# Fitting a nanobody to a pectinesterase inhibitor domain

How can a binder cover a nonpolar patch while accommodating the charges around it? This site on a pectinesterase inhibitor domain-containing protein is mostly helical, and its alanine, valine, methionine and proline side chains lie among arginines, glutamates and a lysine. Structures and binding effects alike are computed here, not measured.

Target: MASPIYNFHFPLALLAMAATAFIHPALSDGSTQQLIDKICRSVEEYAFCSNTFNQNIKGSSANITALTQITVEQALNNATNTHSFIVGLLCNTTDPAEKNALTTCENAYRLVTSNFNEATMHFFEGDYGSMLDSERRSPRAQESCITIFSTPPTPPNPVADRNRQMRILIAMAVVTGMELTSKLS

Starting nanobody: EVQLVESGGGLVQPGGSLRLSCAASGFDIRLYNIAWYRQAPGKGRELVAGIAYDGDIDYADSVKGRFTISRDNAKNTLYLQMNSLRPEDTAVYYCAAQHVGKTRWGDDADYWGQGTLVTVSS

Backbone model:
């Protein structure tokens, strides 16, 4: 009987570092995983969403405020990195259609970065209503960069994967922010 | 389990009004892109009006100024107020929900109601 009869029986009490049901710490924090599940079920890519949260949780648990912090920081980091990437591409781009598309994207990511800088500031001030307002402007701010590559003359899209990730991160931030603000009202 | 249940369809004369309701259960309507679509006989399904998770609202050009989409988050319900109805508004109207992060308003919504018939005829 290859029974996991050893130390599979961690204390049933919820320990910060141990599973509630004598299982891995991720399983011991059912309330954190329930929050993640609620948010990520509404998001286009559940696995990307859940991995983003779980890879960035500090310690064995996270409440809605901690999850919100992860979303604003991950969105800001991604937007900042992608903006820098686009600026680098523009330095070497001469084709008019490609240059127009990348210029459109540079403007879009400047706005998204600005919105998430504001959201991050409001988060640390504890002004979650203003944080959410800043986040909510971002889907529309990104939209021109998404659509320019499917608009004739349809230039090559060097930011397709970055746009996909940014779109999902923005959605995560807004949804998580709505959960945070609904609990405070 | 996710359910969307439309109601409020019926027969109405041109120039009349109807209000459609869509009661959602099994999920929180705030956290999704939600919309009304319609399908006239022999035609494809088309967007009528949608509310994105970020609060952004879109209308089909053919209904702007006549139809108003709204939601009641406490009741988990989506509405469509249809004024100045025309015979070309005759269709089955569907409530739909789409995971956020998707390109809005394709015909690939993740959840669909069974529809409610609106007939505009004298």

Numbering is sequential along each chain, and CDR1 to CDR3 are the nanobody's binding loops. Each round edits the working design, the best nanobody so far.

## Round 1

Q: Leu31 in CDR1 lies against target Lys38, Val175 and Met178. His99 in CDR3 touches target Ser42, Val43 and Glu44 and hydrogen-bonds to the Arg41 backbone. Do Leu31Phe and His99Gln disrupt association?

A: No, predicted association is promoted, and both edits carry forward. The new residues keep the same partners, so the contacts do not explain the gain.

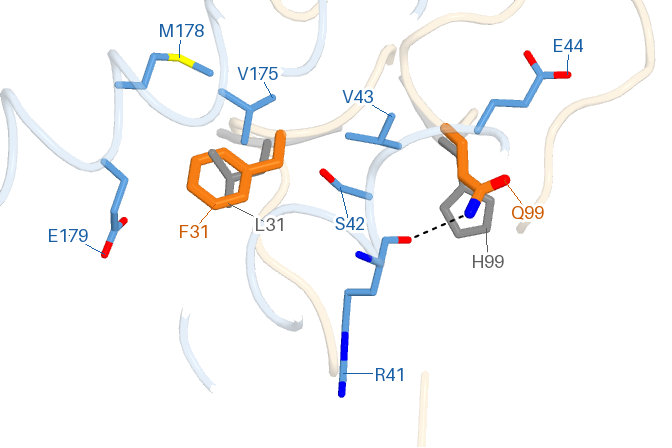
Leu31Phe and His99Gln near target Ser42, Glu44, Val175 and Met178, with old side chains gray, new ones orange and target residues blue. These views use one predicted model apiece and draw its polar contacts as dashes; the text goes by what most predictions agree on, which may be fewer bonds.

## Round 2

Q: Tyr53 in CDR2 rests on target Pro139, Ala171 and Val174. Is complex formation favoured or disfavoured by Tyr53Met?

A: Strongly disfavoured in the prediction, and no reliable placement emerges. Flexible methionine probably cannot replace the ring's broad cover when nothing else compensates.

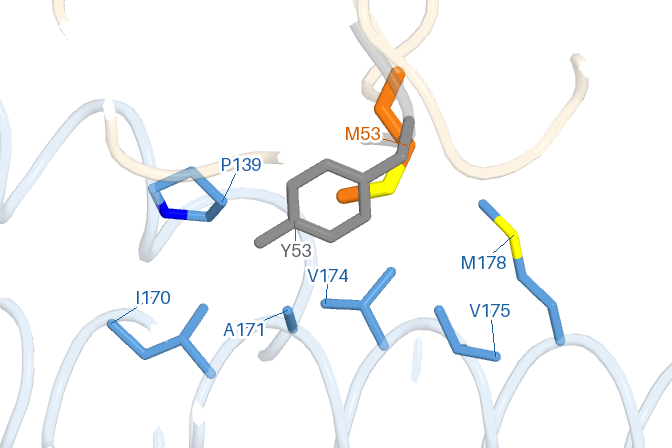
Tyr53Met beside target Pro139, Ala171 and Val174.

## Round 3

Q: Tyr53 covers that same patch. In CDR3, Val100 touches target Val43 and Ala171 and makes backbone hydrogen bonds with Ser42 and Glu44, while the Gly101 backbone bonds to target Arg167. Do Tyr53Val, Val100Ile and Gly101Val undermine the working design?

A: Yes, predicted binding falls sharply. Val53 meets target Arg136 and Met178, Ile100 meets Ala171 and Val174, and Val101 meets Arg167 and Ala171. The lost backbone bonds may outweigh this new packing, though no edit is isolated.

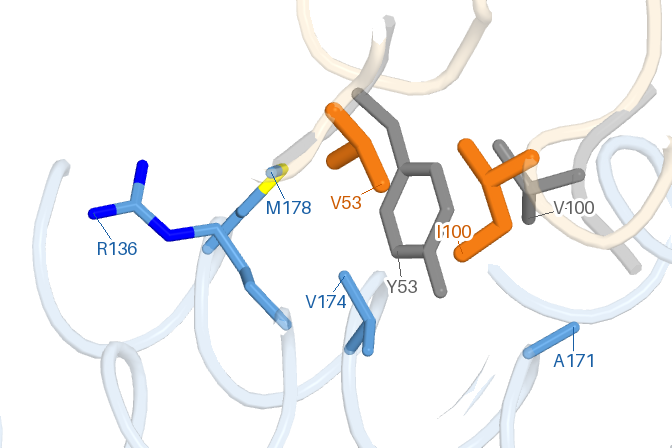
Val100Ile and Tyr53Val near target Arg136, Ala171, Val174 and Met178, with the old binder laid onto the new pose.

## Round 4

Q: Arg30 in CDR1 grazes target Met178, Glu179 and Ser182, and Tyr53 holds its nonpolar patch. Do Arg30Thr and Tyr53Leu cost us anything?

A: Yes, much predicted binding is lost, and the placement becomes uncertain. Leucine may share methionine's shortcoming, but Arg30Thr could also contribute.

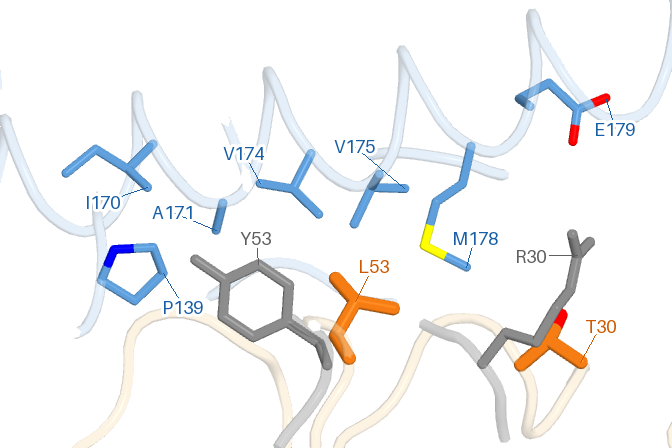
Tyr53Leu and Arg30Thr with target Pro139, Val174, Met178 and Glu179.

## Round 5

Q: Binder Tyr32 leans on target Ser42, Gly101 bonds to target Arg167, and Thr103 brushes that arginine. Do Tyr32Thr, Gly101Trp and Thr103Tyr disrupt association?

A: Yes, modelled association is severely disrupted, with no dependable structure. Tryptophan may crowd a space suited to glycine, although the three effects cannot be separated.

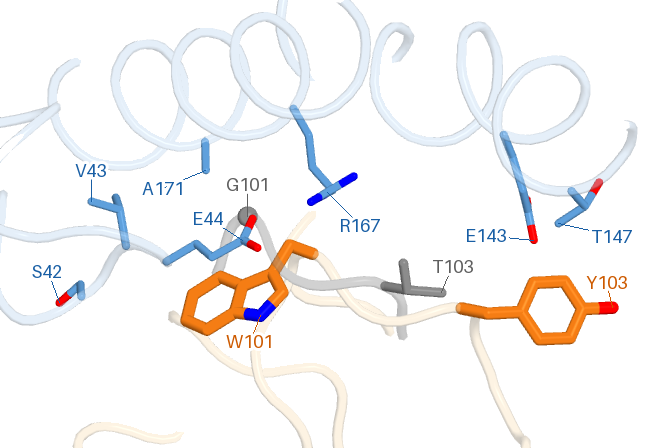
Gly101Trp and Thr103Tyr near target Glu44, Glu143 and Arg167.

## Round 6

Q: Binder Phe31 touches target Lys38, Val175 and Met178, and binder Val100 touches target Val43 and Ala171. Is complex formation favoured or disfavoured by Phe31Leu with Val100His?

A: Heavily disfavoured, as computed. Leu31 lacks the Lys38 contact and a backbone bond to target Ser42. His100 keeps its backbone bonds but lies against target Ser42, Ala171 and Val175. Leucine serves in the starting design, so the larger, more polar histidine is a plausible but unproven cause.

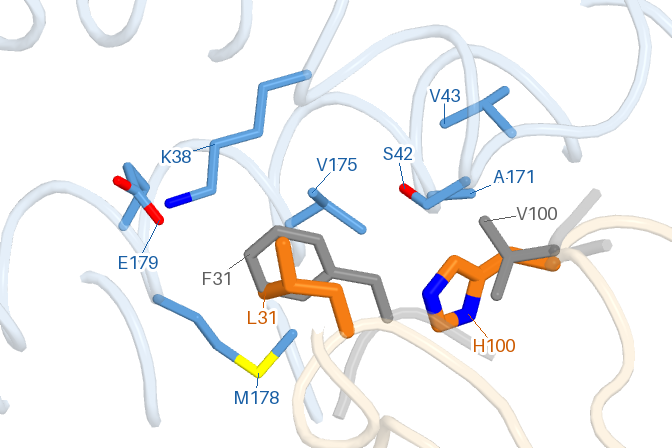
Val100His and Phe31Leu among target Lys38, Ser42, Ala171 and Val175.

## Round 7

Q: Tyr53 covers target Pro139, Ala171 and Val174. In CDR3, Lys102 contacts target Glu44, and Thr103 skims target Arg167. Do Tyr53Asp, Lys102Arg and Thr103Trp undermine what the working design does well?

A: No, they are predicted to build on it, and all three carry forward. The binder shifts: Asp53 forms a salt bridge with target Arg136 and touches Met178, Arg102 lies against target Arg167 despite their like charges, and Trp103 covers target Pro139, Arg140 and Glu143. Binder Asp56 loses its salt bridge to Arg140. Tryptophan may take over Pro139, freeing position 53 for charge pairing.

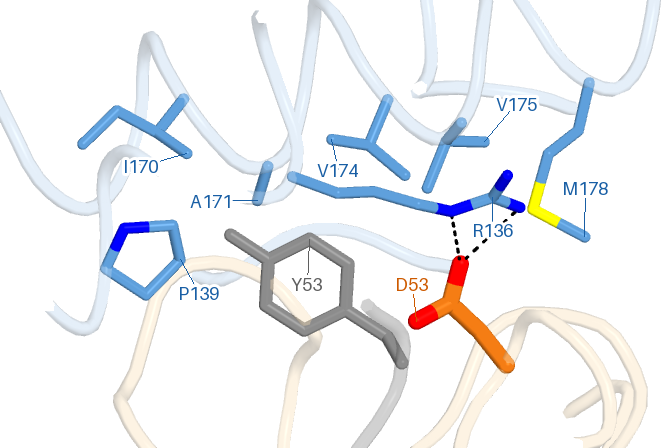
Tyr53Asp with target Arg136, Pro139 and Met178.

## Round 8

Q: Phe31 now rests on target Ser42, Val175 and Met178, while Gly101 lightly meets target Pro139, Arg167, Ile170 and Ala171. Do Phe31Thr and Gly101Val cost any binding?

A: Yes, the predicted loss is large, and no trustworthy complex forms. Threonine offers less nonpolar surface, and valine may crowd or stiffen the loop; either could be responsible.

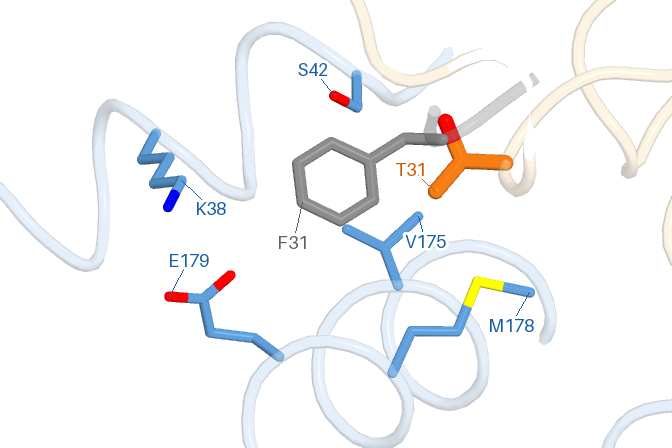
Phe31Thr beside target Ser42, Val175 and Met178.

## Round 9

Q: Arg30 forms a salt bridge with target Glu179 near Lys38, and Arg102 adjoins target Arg167. Do Arg30Asp and Arg102Val disrupt association?

A: Yes, predicted association suffers greatly. Asp30 only grazes target Met178, while Val102 still touches Arg167. Removing like-charge neighbours apparently does not repay what is lost, which includes the Glu179 salt bridge.

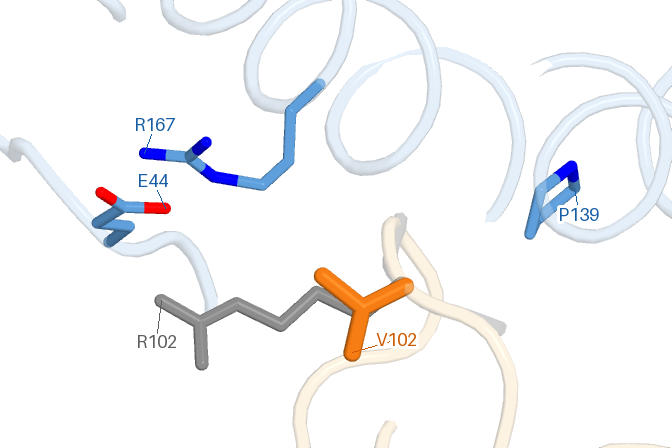
Arg102Val near target Glu44, Pro139 and Arg167.

## Round 10

Q: Phe31 sits on target Ser42, Val175 and Met178, with Gly101 close to target Arg167 and Ala171. Is complex formation favoured or disfavoured by Phe31Tyr and Gly101Thr?

A: Strongly disfavoured in the model, leaving the placement unresolved. Burying tyrosine's hydroxyl may be costly, or position 101 may lack room for a branched side chain.

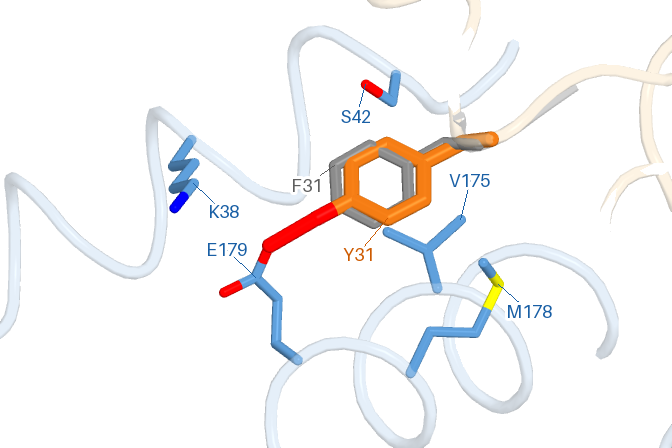
Phe31Tyr with target Lys38, Ser42, Val175 and Met178.

## Round 11

Q: Gly106 in CDR3 has no lasting contact with the target. Does Gly106Thr undermine the working design?

A: No, predicted binding keeps pace. Threonine finds no steady partner either, which probably explains the indifference. The working design retains glycine.

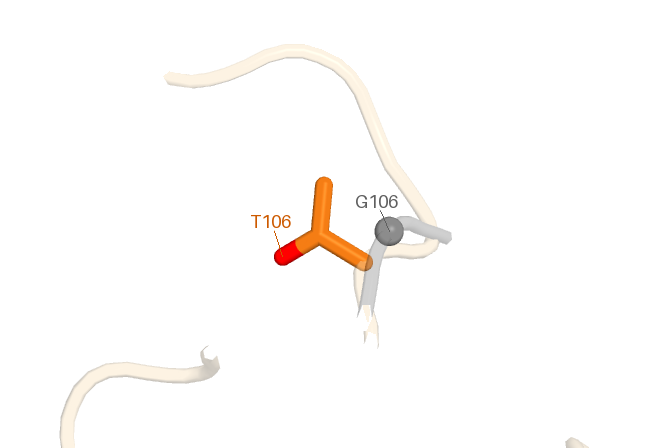
Gly106Thr, with no target residue near enough to draw.

## Round 12

Q: Gln99 touches target Val43 and Glu44 and hydrogen-bonds to the Glu44 backbone. Does Gln99Tyr cost us anything?

A: No, it gains predicted binding and carries forward. Tyr99 spreads across target Ser42, Val43 and Glu44. Its broad ring seems to outweigh losing both glutamine's hydrogen bond and one from binder Tyr32 to target Ser42.

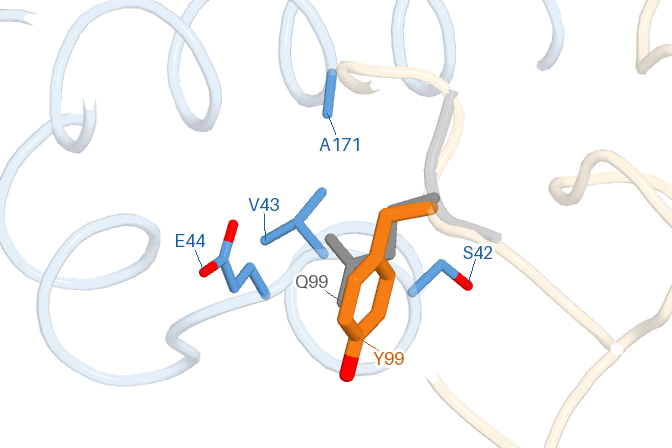
Gln99Tyr alongside target Ser42, Val43 and Glu44.

## Round 13

Q: Phe31 spans target Lys38, Ser42, Val175 and Met178. Does Phe31Ile disrupt association?

A: Yes, computed association is badly disrupted, without a credible bound arrangement. This single edit suggests that hydrophobicity is insufficient: isoleucine branches next to the backbone and may not reach across the patch as phenylalanine or leucine can.

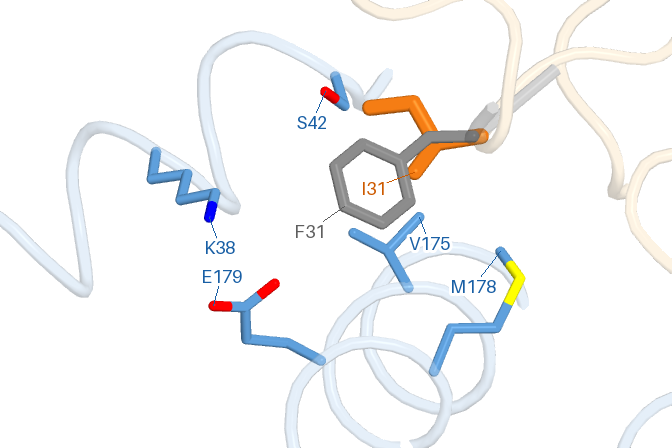
Phe31Ile laid onto the earlier pose, near target Lys38, Ser42, Val175 and Met178.

## Round 14

Q: Trp103 covers target Pro139, Arg140 and Glu143. Is complex formation favoured or disfavoured by Trp103Thr?

A: Greatly disfavoured, by prediction, and the binder has no clear placement. Threonine serves earlier alongside Tyr53, so tryptophan's large face probably becomes necessary once that tyrosine no longer covers Pro139.

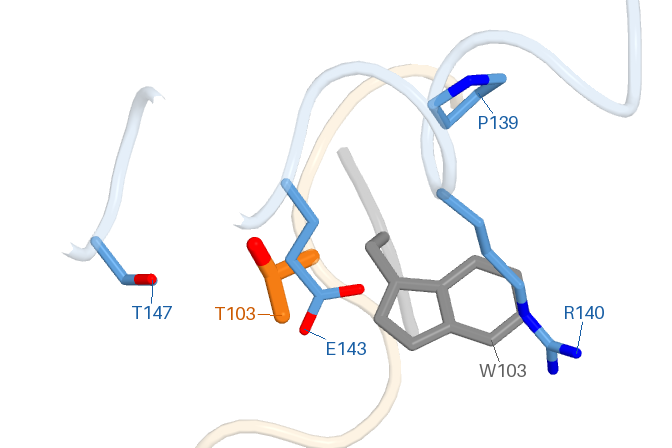
Trp103Thr beside target Pro139, Arg140 and Glu143.

## Round 15

Q: Phe31 spans target Lys38, Ser42, Val175 and Met178, and Tyr99 covers target Ser42 to Glu44. Arg102 now forms a salt bridge with target Glu44. Do Phe31Val, Tyr99Thr and Arg102Ser undermine the working design?

A: Yes, predicted binding drops steeply, and no convincing complex remains. Shrinking all three probably removes too much packing along with the charge pair.

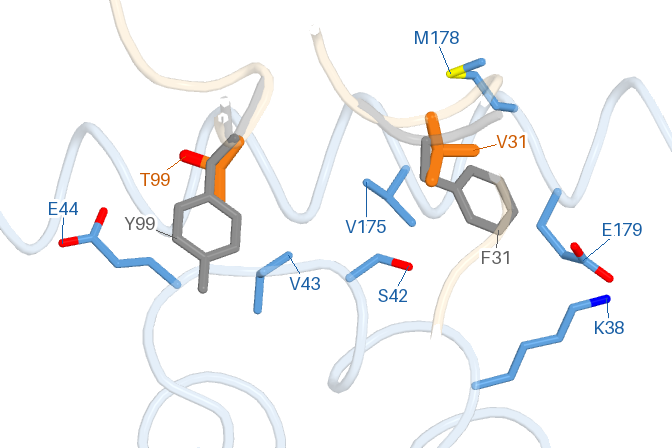
Phe31Val and Tyr99Thr near target Ser42, Glu44, Val175 and Met178.

## Round 16

Q: Tyr99 lies along target Ser42, Val43 and Glu44. Does Tyr99Val cost any binding?

A: Yes, a great deal of predicted binding is lost. Val99 merely brushes Ser42 and Glu44, and binder Trp103 loses target Pro139. Valine seems too short for a stretch that histidine, glutamine and tyrosine all reach.

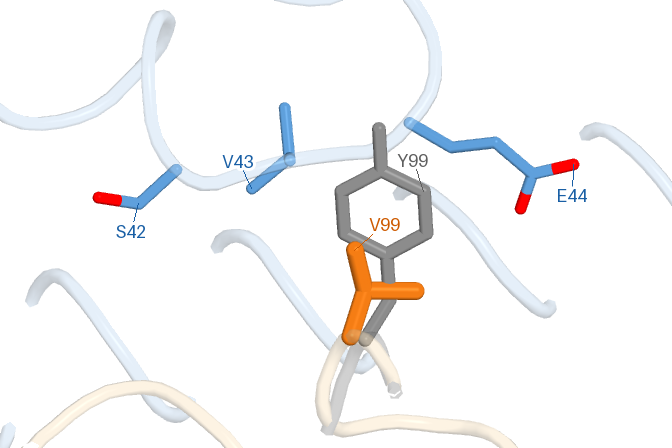
Tyr99Val with target Ser42, Val43 and Glu44.

## Round 17

Q: Asp53 pairs with target Arg136, Arg102 pairs with target Glu44, and Trp103 covers target Pro139, Arg140 and Glu143. Do Asp53Tyr, Arg102Lys and Trp103Arg disrupt association?

A: Yes, predicted association is much poorer, and the binder shifts. Tyr53 touches target Arg136, Pro139 and Val174 and bonds to the Arg136 backbone. Lys102 only skims target Glu44 and Arg167, and Arg103 scarcely reaches target Glu143 and Thr147. The restored tyrosine apparently cannot offset the lost salt bridges and tryptophan packing.

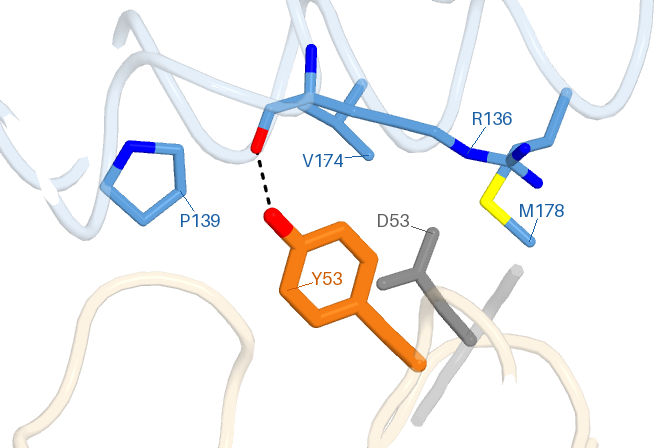
Asp53Tyr near target Arg136, Pro139, Val174 and Met178.

## What this target wants

The best design comes from round 12 and is predicted to bind far better than the start. It carries Leu31Phe, Tyr53Asp, His99Tyr, Lys102Arg and Thr103Trp.

Final nanobody: EVQLVESGGGLVQPGGSLRLSCAASGFDIRFYNIAWYRQAPGKGRELVAGIADDGDIDYADSVKGRFTISRDNAKNTLYLQMNSLRPEDTAVYYCAAQYVGRWRWGDDADYWGQGTLVTVSS

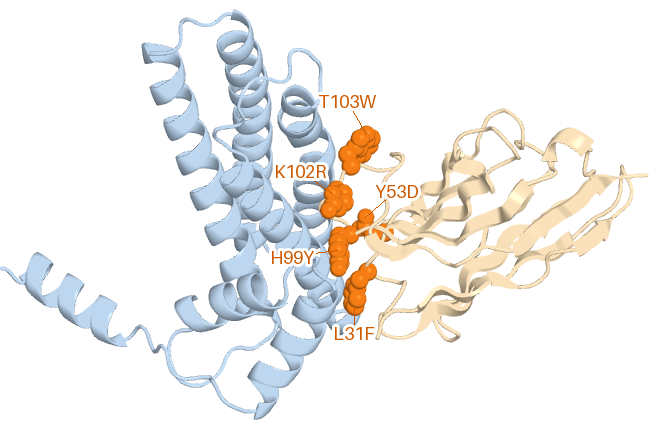
The final complex, with the target pale blue, the binder pale orange and side chains that differ from the start as orange spheres.

The predictions favour three aromatic anchors, each supported by a single edit. Phe31 spans target Lys38, Ser42, Val175 and Met178; Tyr99 lies along target Ser42 to Glu44; and Trp103 covers target Pro139, Arg140 and Glu143.

Around them, the predictions favour complementary charges: binder Arg30, Asp53 and Arg102 pair with target Glu179, Arg136 and Glu44, respectively. They also favour compact Val100 against target Ala171 and Val174, followed by Gly101. These preferences are less certain because they rest on combined edits.

The modelled outcomes argue against side chains that branch next to the backbone at the anchors, against added bulk at binder positions 100 and 101, and against removing Tyr53 without compensating contacts.